Changes to a nanobody against an SMI1/KNR4 family protein

The surface this nanobody covers on its target, an SMI1/KNR4 family protein from Gammaproteobacteria, centers on an exposed strand with acidic side chains in and beside it. Nearby lie a largely hydrophobic patch, formed by the N-terminal loop and the helix after it, and a loop from later in the chain. Every structure here is a computed prediction, and every outcome comes from evaluating the modelled interface rather than from measurement.

Target sequence: MPQGIRVFAKEFLVENYDCSEYLSKYEGGYYDNEACLQLLLPISEVAIDTKHQHLVIGHAGSDGIEFCYRIHKPGVWVFYPIEFEFQMVAANIGQLIEGWCNGTIKV

Starting nanobody: EVQVVESGGGLVQPGGSLRLSCAASGFTKIQRFVQAAWYRQAPGNQHERVAIIASDGSTIYRDSVKGRFTISRDNAKNTGYLQMNSLKSEDTAVYYCATTAKYLGGLGLKIKYWGQGTQVTVSS

Predicted starting complex, target first:
């Protein structure tokens, strides 16, 4: 089955998560030096979480709050694992990083 | 398709012990285990992470369970375990297992699979 060896290419992620900005600009991750926080993960640490079919691309700290894309939904989201709730926080990653760094986006 | 199934929950008195199991099946030949974790949720409370075990055998525990709980894994059986000793009433919760595997090709995509939960009740 040759199809099984190609199954998790960038095209699969883009088709399901609309994550082309992450893959093109941030696949190496993003470290926020002022907060001493790896805000976005490198691609080797990105994961699909099957509970809600969301693509985890970052963390907001040690409390388990995740930055993610949601399957077939636009925007960049926060998942609150304690509340099991999603909140859209930005239209795209550029807006997330800008808002995080200037304090207008908080989790 | 991958399935994760918890078992071993039940009713136990304070000070007692339980061993939870997390059986994972259906991985393809190009998937490899990365880590397993146990979470719990008590009524009226939020989910919290209890313990993690990684493929290299390293472990991390929530402070409130250190010394009482032990996470382990039998890689041949694709089964994880949570040994819970010296149980307290505050350990009462539904316990969930999550197992993460990665694909060995392409992007090396990770997938985190969740089980349905198993009830643990600590009551006199």
């Amino acid at each position: 089955m040759p199809q099984g060896i190609r199954v998790f290419a960038k095209e699969f992620l883009v088709e399901n998560y609309d994550c082309s900005e992450y893959l093109s600009k941030y696949e190496g991750g993003y470290y926020d030096n002022e907060a001493c926080l790896q805000l976005l993960l490198p691609i080797s640490e990105v994961a699909i979480d099957t509970k809600h079919q969301h693509l985890v691309i970052g963390h907001a700290g040690s409390d388990g709050i995740e930055f993610c894309y949601r399957i077939h939904k636009p925007g960049v989201w926060v998942f609150y694992p304690i509340e099991f709730e999603f909140q859209m926080v930005a239209a795209n990653i550029g807006q997330l990083i800008e808002g995080w760094c200037n304090g207008t986006i908080k989790v | 398709e991958v399935q994760v199934v918890e078992s071993g929950g039940g009713l136990v008195q304070p000070g007692g012990s339980l061993r939870l199991s997390c059986a994972a099946s259906g991985f393809t030949k190009i998937q490899r285990f990365v880590q397993a974790a146990w979470y719990r949720q008590a009524p009226g409370n939020q989910h919290e992470r209890v313990a993690i075990i990684a493929s290299d055998g390293s472990t991390i525990y929530r402070d409130s369970v250190k010394g009482r709980f032990t996470i382990s894994r039998d890689n041949a059986k694709n089964t994880g375990y949570l040994q819970m000793n010296s149980l307290k009433s505050e350990d009462t919760a539904v316990y969930y297992c999550a197992t993460t595997a990665k694909y060995l090709g392409g992007l090396g995509l990770k997938i985190k699979y969740w089980g349905q939960g198993t009830q643990v009740t600590v009551s006199s």

Residues are numbered sequentially along each chain, not by an antibody scheme. At the start, the binder's CDR3 runs along the exposed strand, with K110 and K112 making backbone hydrogen bonds to target I48 and T50. Binder Y103, L109 and I111 gather around target F8, and framework residues Q46 and H47 meet the loop around target I82. Each mutant is made from the running best, initially this starting design, and compared with it. All changes are in the binder.

The first mutant is L107G+K110D, both in CDR3. L107 rests against target A9, K10 and L13. K110 forms a salt bridge with target E45, touches A47 and pairs with the backbone of I48. The mutant ranks far lower than the start. It has no reliable placement on the target, so its contacts cannot be read. Glycine removes a hydrophobic side chain, and aspartate puts a negative charge near target E45. Either could be responsible.

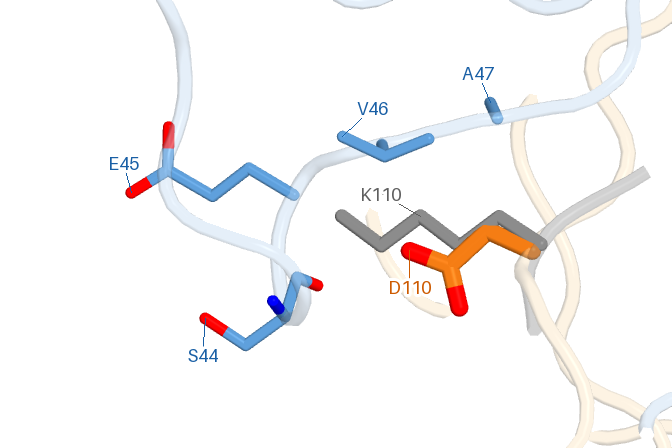
Binder change K110D beside target S44, E45, V46 and A47, with the old side chain in gray, the new one in orange and target residues in blue. Throughout, dashed lines are the polar contacts of just the one model drawn; only those that persist from model to model count as bonds in the text.

Y103F+K112L alters two other CDR3 positions. Y103 leans on target F8, while K112 lies against target D49 and hydrogen-bonds through its backbone to I48 and T50. This pair ranks worse, and again the prediction leaves the binding arrangement uncertain. Losing a positive charge beside an acidic residue seems more disruptive than losing a tyrosine hydroxyl, but the two effects are not separated.

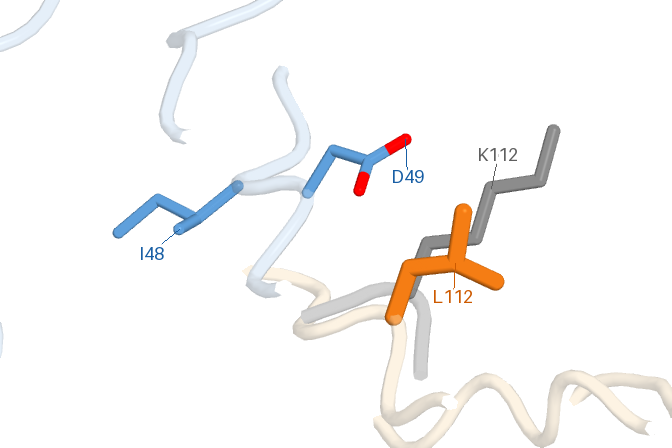
Binder change K112L with target I48 and D49.

In Y103V+I111L, both old CDR3 side chains contact target F8. The changes are predicted to stabilize the complex greatly, and the mutant becomes the running best. V103 only grazes target R6 and F8, whereas L111 reaches I48 and T50 as well as F8. The whole binder shifts: its I30 meets target I5, its H47 settles against target I82, and its L107 gains a backbone hydrogen bond with target F8, although its L109 leaves target I48. A smaller residue at 103 and a differently branched one at 111 may let the loop seat more closely. The credit belongs to the pair.

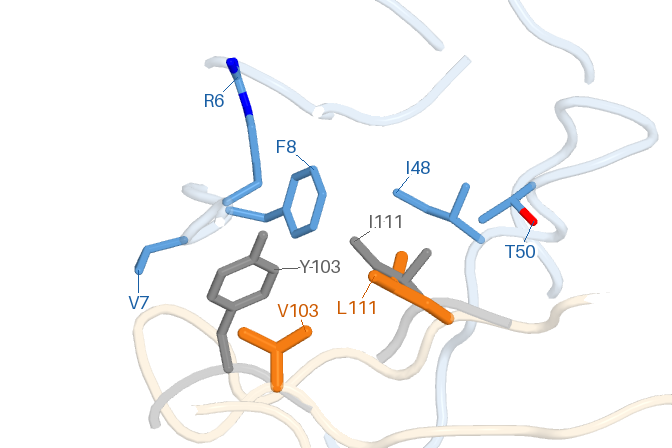
Binder changes I111L and Y103V with target R6, V7, F8, I48 and T50.

L107H replaces the leucine that now pairs with the backbone of target F8 and nestles among F8, A9, K10 and L13. The result ranks far worse than the running best, with no dependable model of the bound state. A polar imidazole ring is probably a poor substitute for leucine on this mostly nonpolar patch.

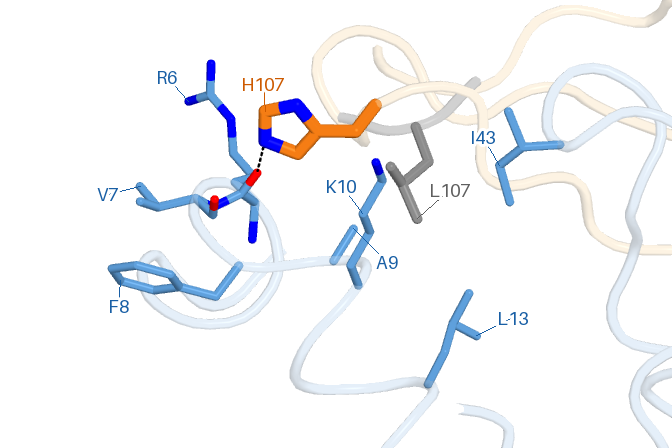
Binder change L107H among target F8, A9, K10, L13 and I43.

L111V shortens the side chain that spans target F8, I48 and T50. It ranks lower. Valine keeps only the contact with F8, which suggests that it is too short to bridge the target's N-terminal loop and its strand.

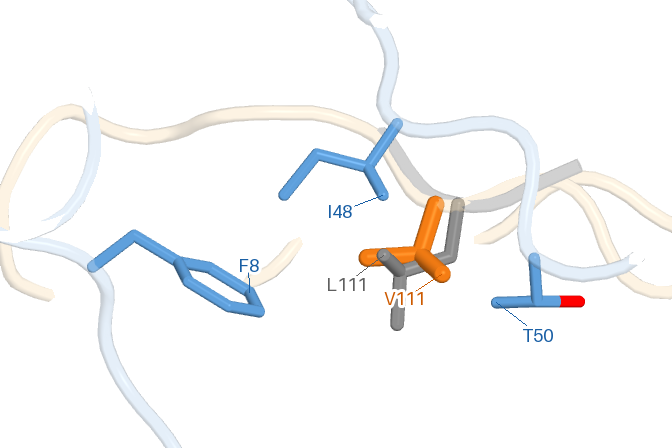
Binder change L111V with target F8, I48 and T50.

L107I+Y113I puts isoleucine at two CDR3 sites. L107 covers target F8, A9, K10 and L13, and Y113 lies against target T50. A large destabilization of the complex is predicted. I107 keeps the backbone bond and touches target K10, L13 and I43, but no longer packs against F8 or A9, while I113 scarcely reaches T50. Elsewhere, binder E1 gains a salt bridge to target R6, binder L109 trades target V46 for I48, and binder L111 loses target T50. Both new residues are hydrophobic, so shape is the likely problem, at one site or both.

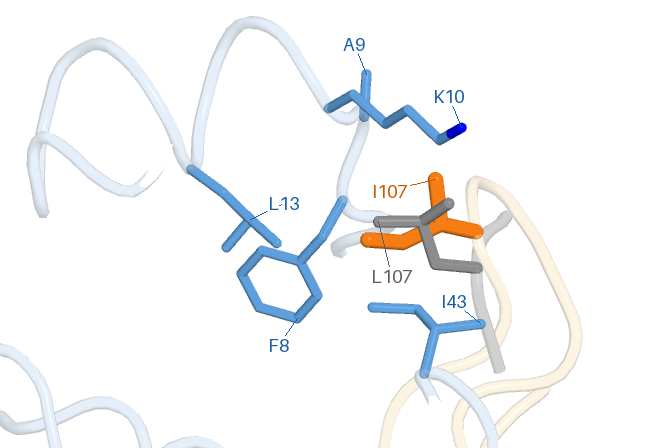
Binder change L107I with target F8, A9, K10, L13 and I43.

V103A trims a residue that only brushes target R6 and F8. The mutant ranks worse. A103 has no persistent contact with the target, and other contacts disappear too: binder I30 with target I5, binder L107 with target L13, and binder L109 with target V46. Valine may therefore help support the neighboring loops despite touching little itself.

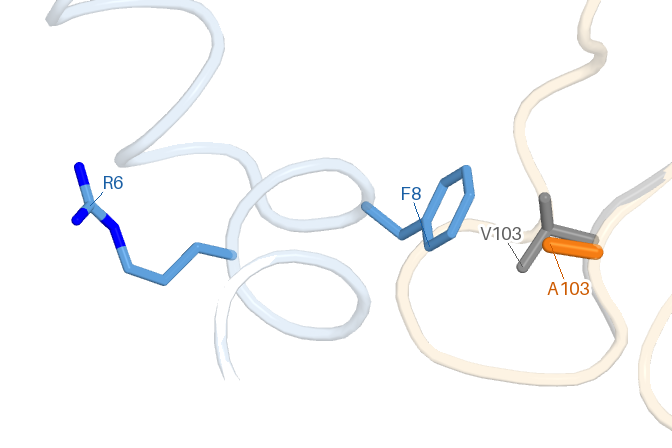
Binder change V103A near target R6 and F8.

K110R keeps the positive charge at a site where lysine lies across target E45 and A47, forms a salt bridge with E45, and pairs with the backbones of V46 and I48. It ranks higher and is carried forward as the running best. Arginine retains the packing and backbone pairing, but shows a hydrogen bond to the backbone of target S44 in place of the salt bridge. Binder L109 also regains target I48. The longer reach of the guanidinium group plausibly helps in this setting.

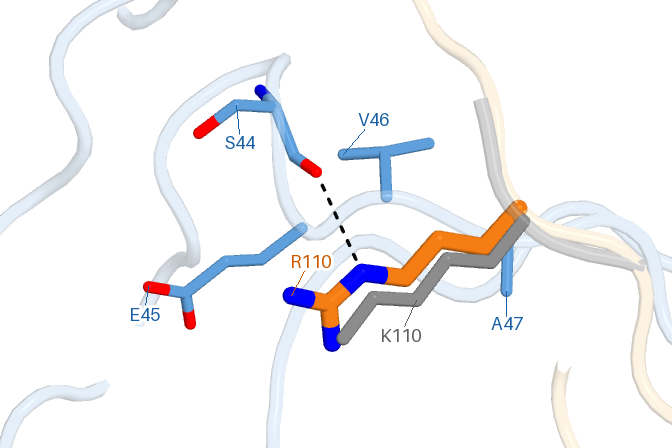
Binder change K110R with target S44, E45, V46 and A47.

K112N changes a lysine that, in the running best, forms a salt bridge with target E66 while its backbone bonds to I48 and T50. The ranking falls far lower. Asparagine preserves the backbone bonds, but the salt bridge is gone, and binder W114 loses contact with target H52. A short, neutral side chain apparently cannot replace a positive charge that reaches E66.

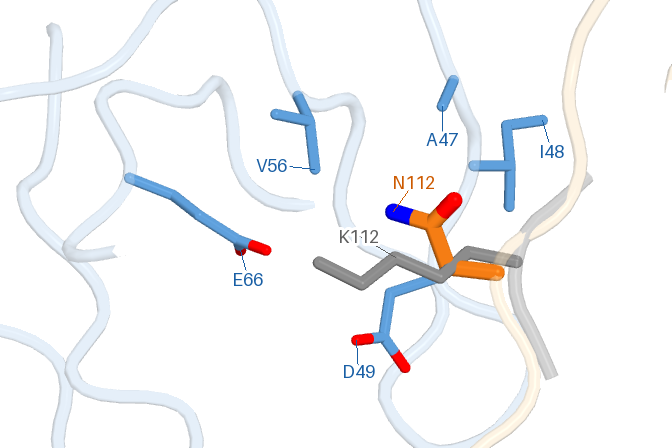
Binder change K112N with target A47, I48, D49, V56 and E66.

L111V comes up again, now with R110 next door, and the leucine it replaces still contacts target F8, I48 and T50. This time the mutant ranks far worse. Valine again touches only F8, which supports the idea that reach matters here. The contacts do not explain why the penalty is larger.

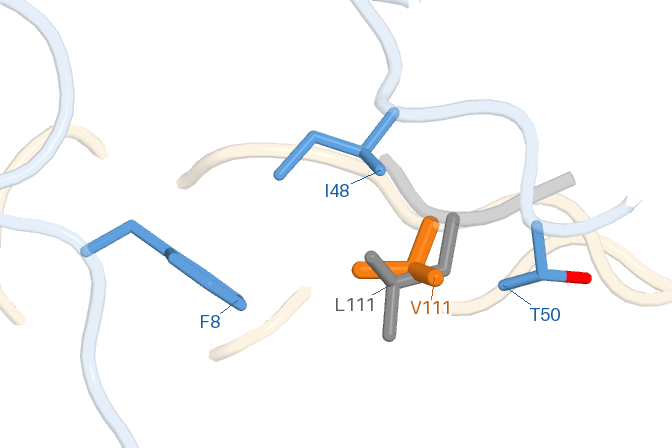
Binder change L111V, in the R110 background, with target F8, I48 and T50.

Y113D exchanges the aromatic ring resting on target T50 for a small acidic group. The change is predicted to destabilize the complex severely, and no trustworthy bound arrangement emerges. Likely costs are the loss of the ring's broad packing surface and the difficulty of partly burying a charge.

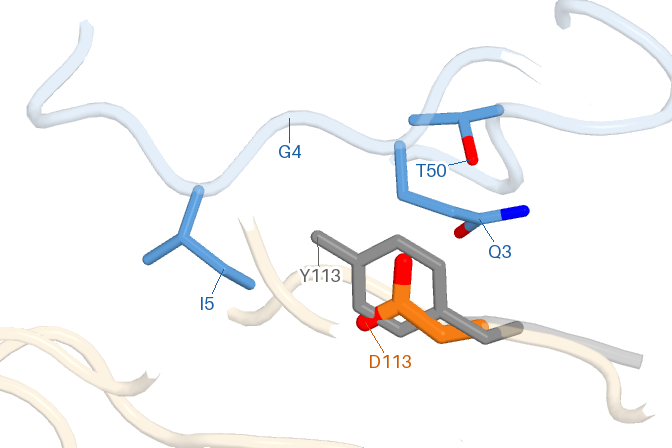
Binder change Y113D with target Q3, G4, I5 and T50.

T100E sits near the beginning of CDR3, where threonine makes no consistent contact with the target. This mutant ranks better and becomes the running best. E100 comes only into glancing contact with target E45 and A47, but binder T28 now touches target I5, and framework Q41 hydrogen-bonds to target E83. The local contacts do not explain why an acid near E45 should help. An indirect effect on loop shape or binder orientation is possible.

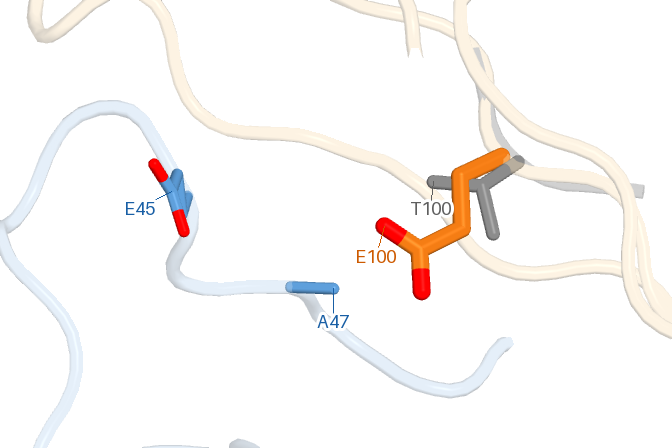
Binder change T100E near target E45 and A47.

K112R substitutes another cation for the lysine that pairs with target E66 and bonds through its backbone to I48 and T50. It ranks lower. Arginine keeps those interactions and even adds packing and a salt bridge with target D49. However, the framework loses the hydrogen bond from Q41 to target E83 and a salt bridge from R62 to target D63. Accommodating the larger group may move the binder enough to trade distant contacts for local ones.

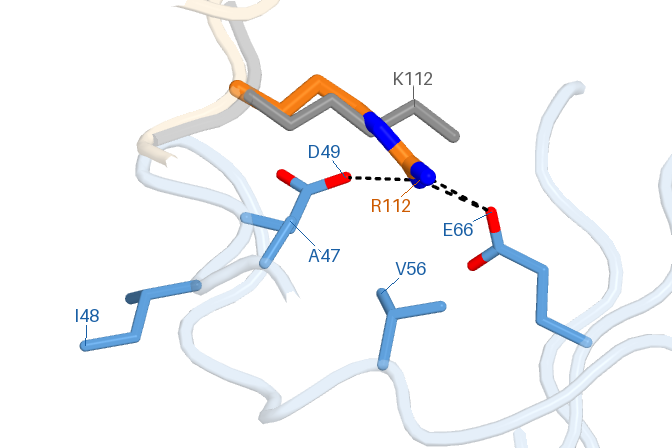
Binder change K112R with target A47, I48, D49, V56 and E66.

I30L+L104S combines a change in CDR1, where I30 lies against target I5, with one in CDR3, where L104 just skims target V7. The ranking is essentially unchanged, and the running best stays as it is. L30 keeps only a light touch on I5, and S104 makes no lasting contact. Binder T28, V103 and L109 lose their contacts with target I5, V7 and I48, respectively. These contacts may contribute little, or the two changes may offset each other.

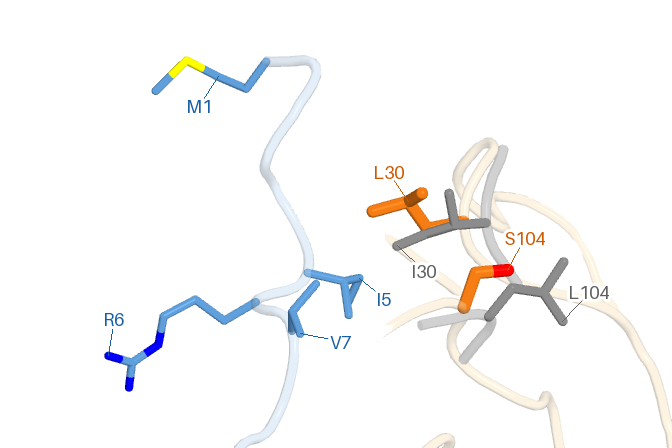
Binder changes I30L and L104S with target M1, I5, R6 and V7.

L111M+K112Y alters neighbors in the strand-pairing segment. L111 currently contacts target F8 and T50, and K112 supplies backbone bonds and the salt bridge to target E66. The pair ranks far lower, and its position on the target cannot be assigned with confidence. Tyrosine cannot make that salt bridge, and flexible methionine may fit less snugly than leucine, though their separate costs are unknown.

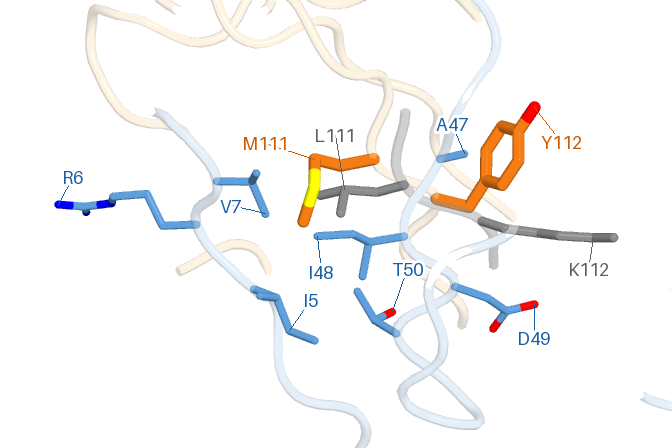
Binder changes K112Y and L111M with target I5 to V7 and A47 to T50.

G108I+R110K adds a side chain to a CDR3 glycine that hardly meets target S44. It also replaces the arginine that hydrogen-bonds to the S44 backbone and lies over target E45 and A47. Together the changes are predicted to destabilize the complex. I108 presses against S44, and K110 forms a salt bridge with E45 instead of the S44 bond. Meanwhile binder T28, V103 and L107 lose target I5, V7 and L13, respectively. A branched residue may distort a turn that glycine adopts easily, but this mutant alone cannot establish that.

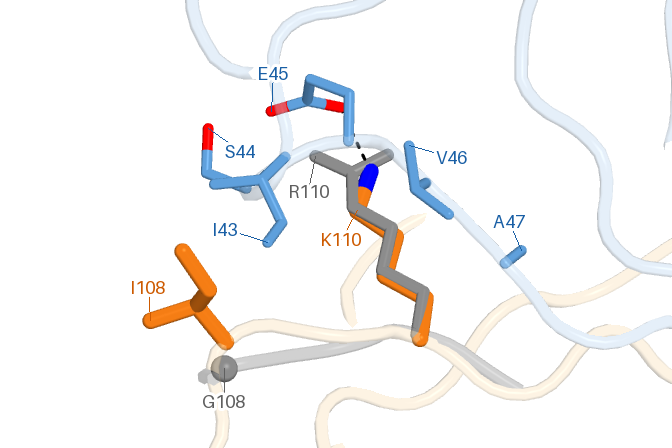
Binder changes R110K and G108I with target I43, S44, E45, V46 and A47.

R110K by itself replaces the same arginine, with its contacts to target S44, E45 and A47, and leaves G108 in place. It ranks about level with the running best, so R110 is retained. Lysine keeps the packing and strand pairing and engages target E45 through a salt bridge and a hydrogen bond to its backbone. Binder K102 picks up the bond to the S44 backbone, which may be why arginine's earlier advantage is absent in this E100 background. The comparison also points to G108I as the likely liability in the preceding pair.

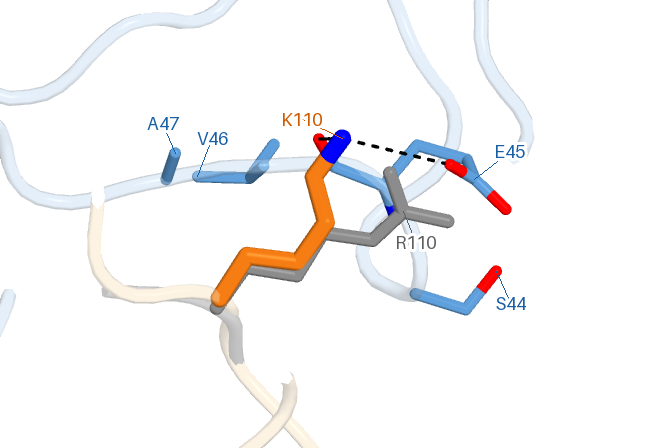
Binder change R110K with target S44, E45, V46 and A47.

R110Y places an aromatic ring where arginine bonds to the backbone of target S44 and covers E45 and A47. The mutant ranks far worse. Tyrosine maintains the packing and the backbone pairing with target V46 and I48, but the S44 bond is lost, as is the bond from binder Q41 to target E83. Since both lysine and arginine fare well here, the site seems to favor a positive side chain able to make polar contacts around target S44 and E45.

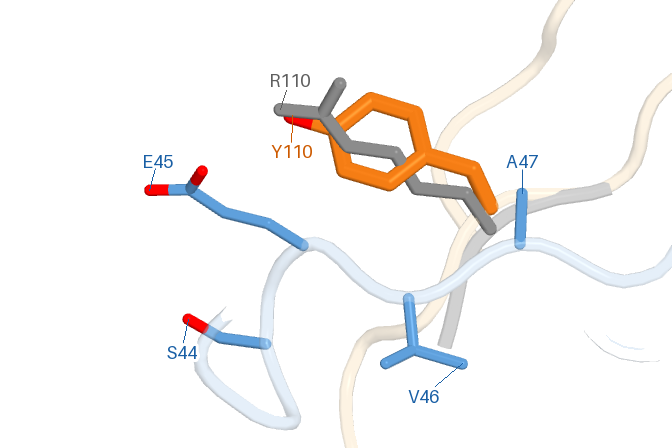
Binder change R110Y with target S44, E45, V46 and A47.

K29A+K112V removes two lysines. K29 in CDR1 has no regular partner on the target, whereas K112 pairs with target E66. A strong destabilization is predicted. A29 likewise makes no stable contact, and V112 keeps the backbone bonds without the salt bridge. Framework R49 also loses target G64. The resemblance to K112N suggests that position 112 is the main cause, although a contribution from K29A cannot be excluded.

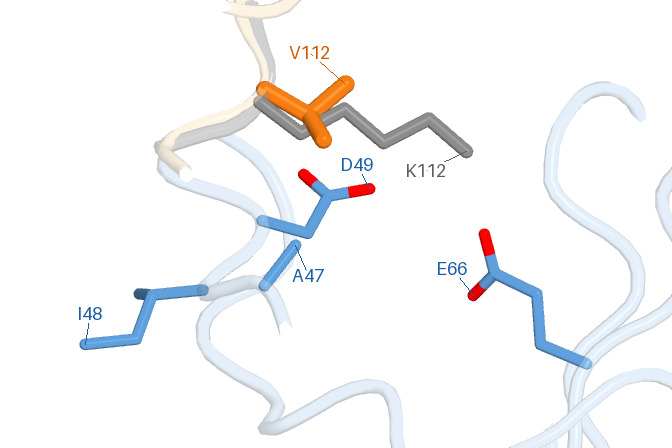
Binder change K112V with target A47, I48, D49 and E66.

The best design overall carries T100E+Y103V+K110R+I111L. It ranks far higher than the starting nanobody, and its interface is predicted with confidence.

Final sequence: EVQVVESGGGLVQPGGSLRLSCAASGFTKIQRFVQAAWYRQAPGNQHERVAIIASDGSTIYRDSVKGRFTISRDNAKNTGYLQMNSLKSEDTAVYYCATEAKVLGGLGLRLKYWGQGTQVTVSS

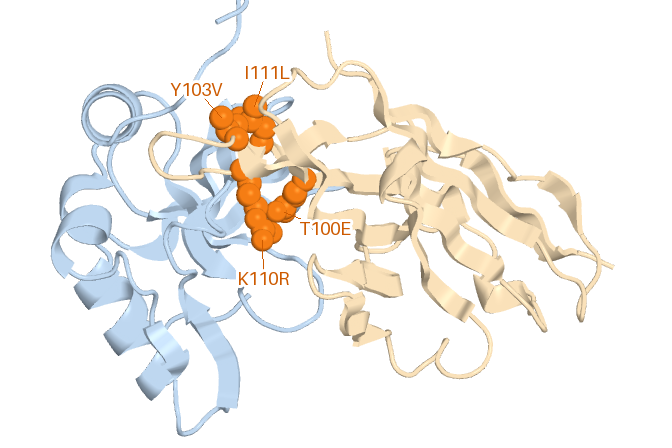
The whole final complex, with the target in pale blue, the binder in pale orange and the side chains that differ from the start as orange spheres.

The predictions favor a binder whose residues 110 to 112 pair backbone to backbone with target V46, I48 and T50, with side chains that alternate between positive and hydrophobic. Position 110 suits arginine or lysine near target S44 and E45. Position 111 suits leucine, which reaches from target F8 to the strand. Position 112 does best with lysine directed at target E66, and even arginine ranks lower there.

Around this segment, the models favor leucine at 107 on the patch from target F8 to L13, glycine at 108, and tyrosine at 113 against target T50. Valine at 103, alongside L111, and glutamate at 100 are also favored, perhaps indirectly. Binder L109 and W114 add hydrophobic contact, and framework residues including Q41, H47, R49 and R62 cover the target loops around D63 and I82, though none of these positions is varied here.

The predictions argue against removing the positive charge at 110 or 112, shortening 111 to valine or 103 to alanine, and placing histidine at 107 or aspartate at 113. Isoleucine at 107, 108 or 113 is also suspect, on evidence from paired changes. Added local contacts can come with losses elsewhere, so the favored side chains are those that fit their own site while leaving the rest of the modelled interface seated.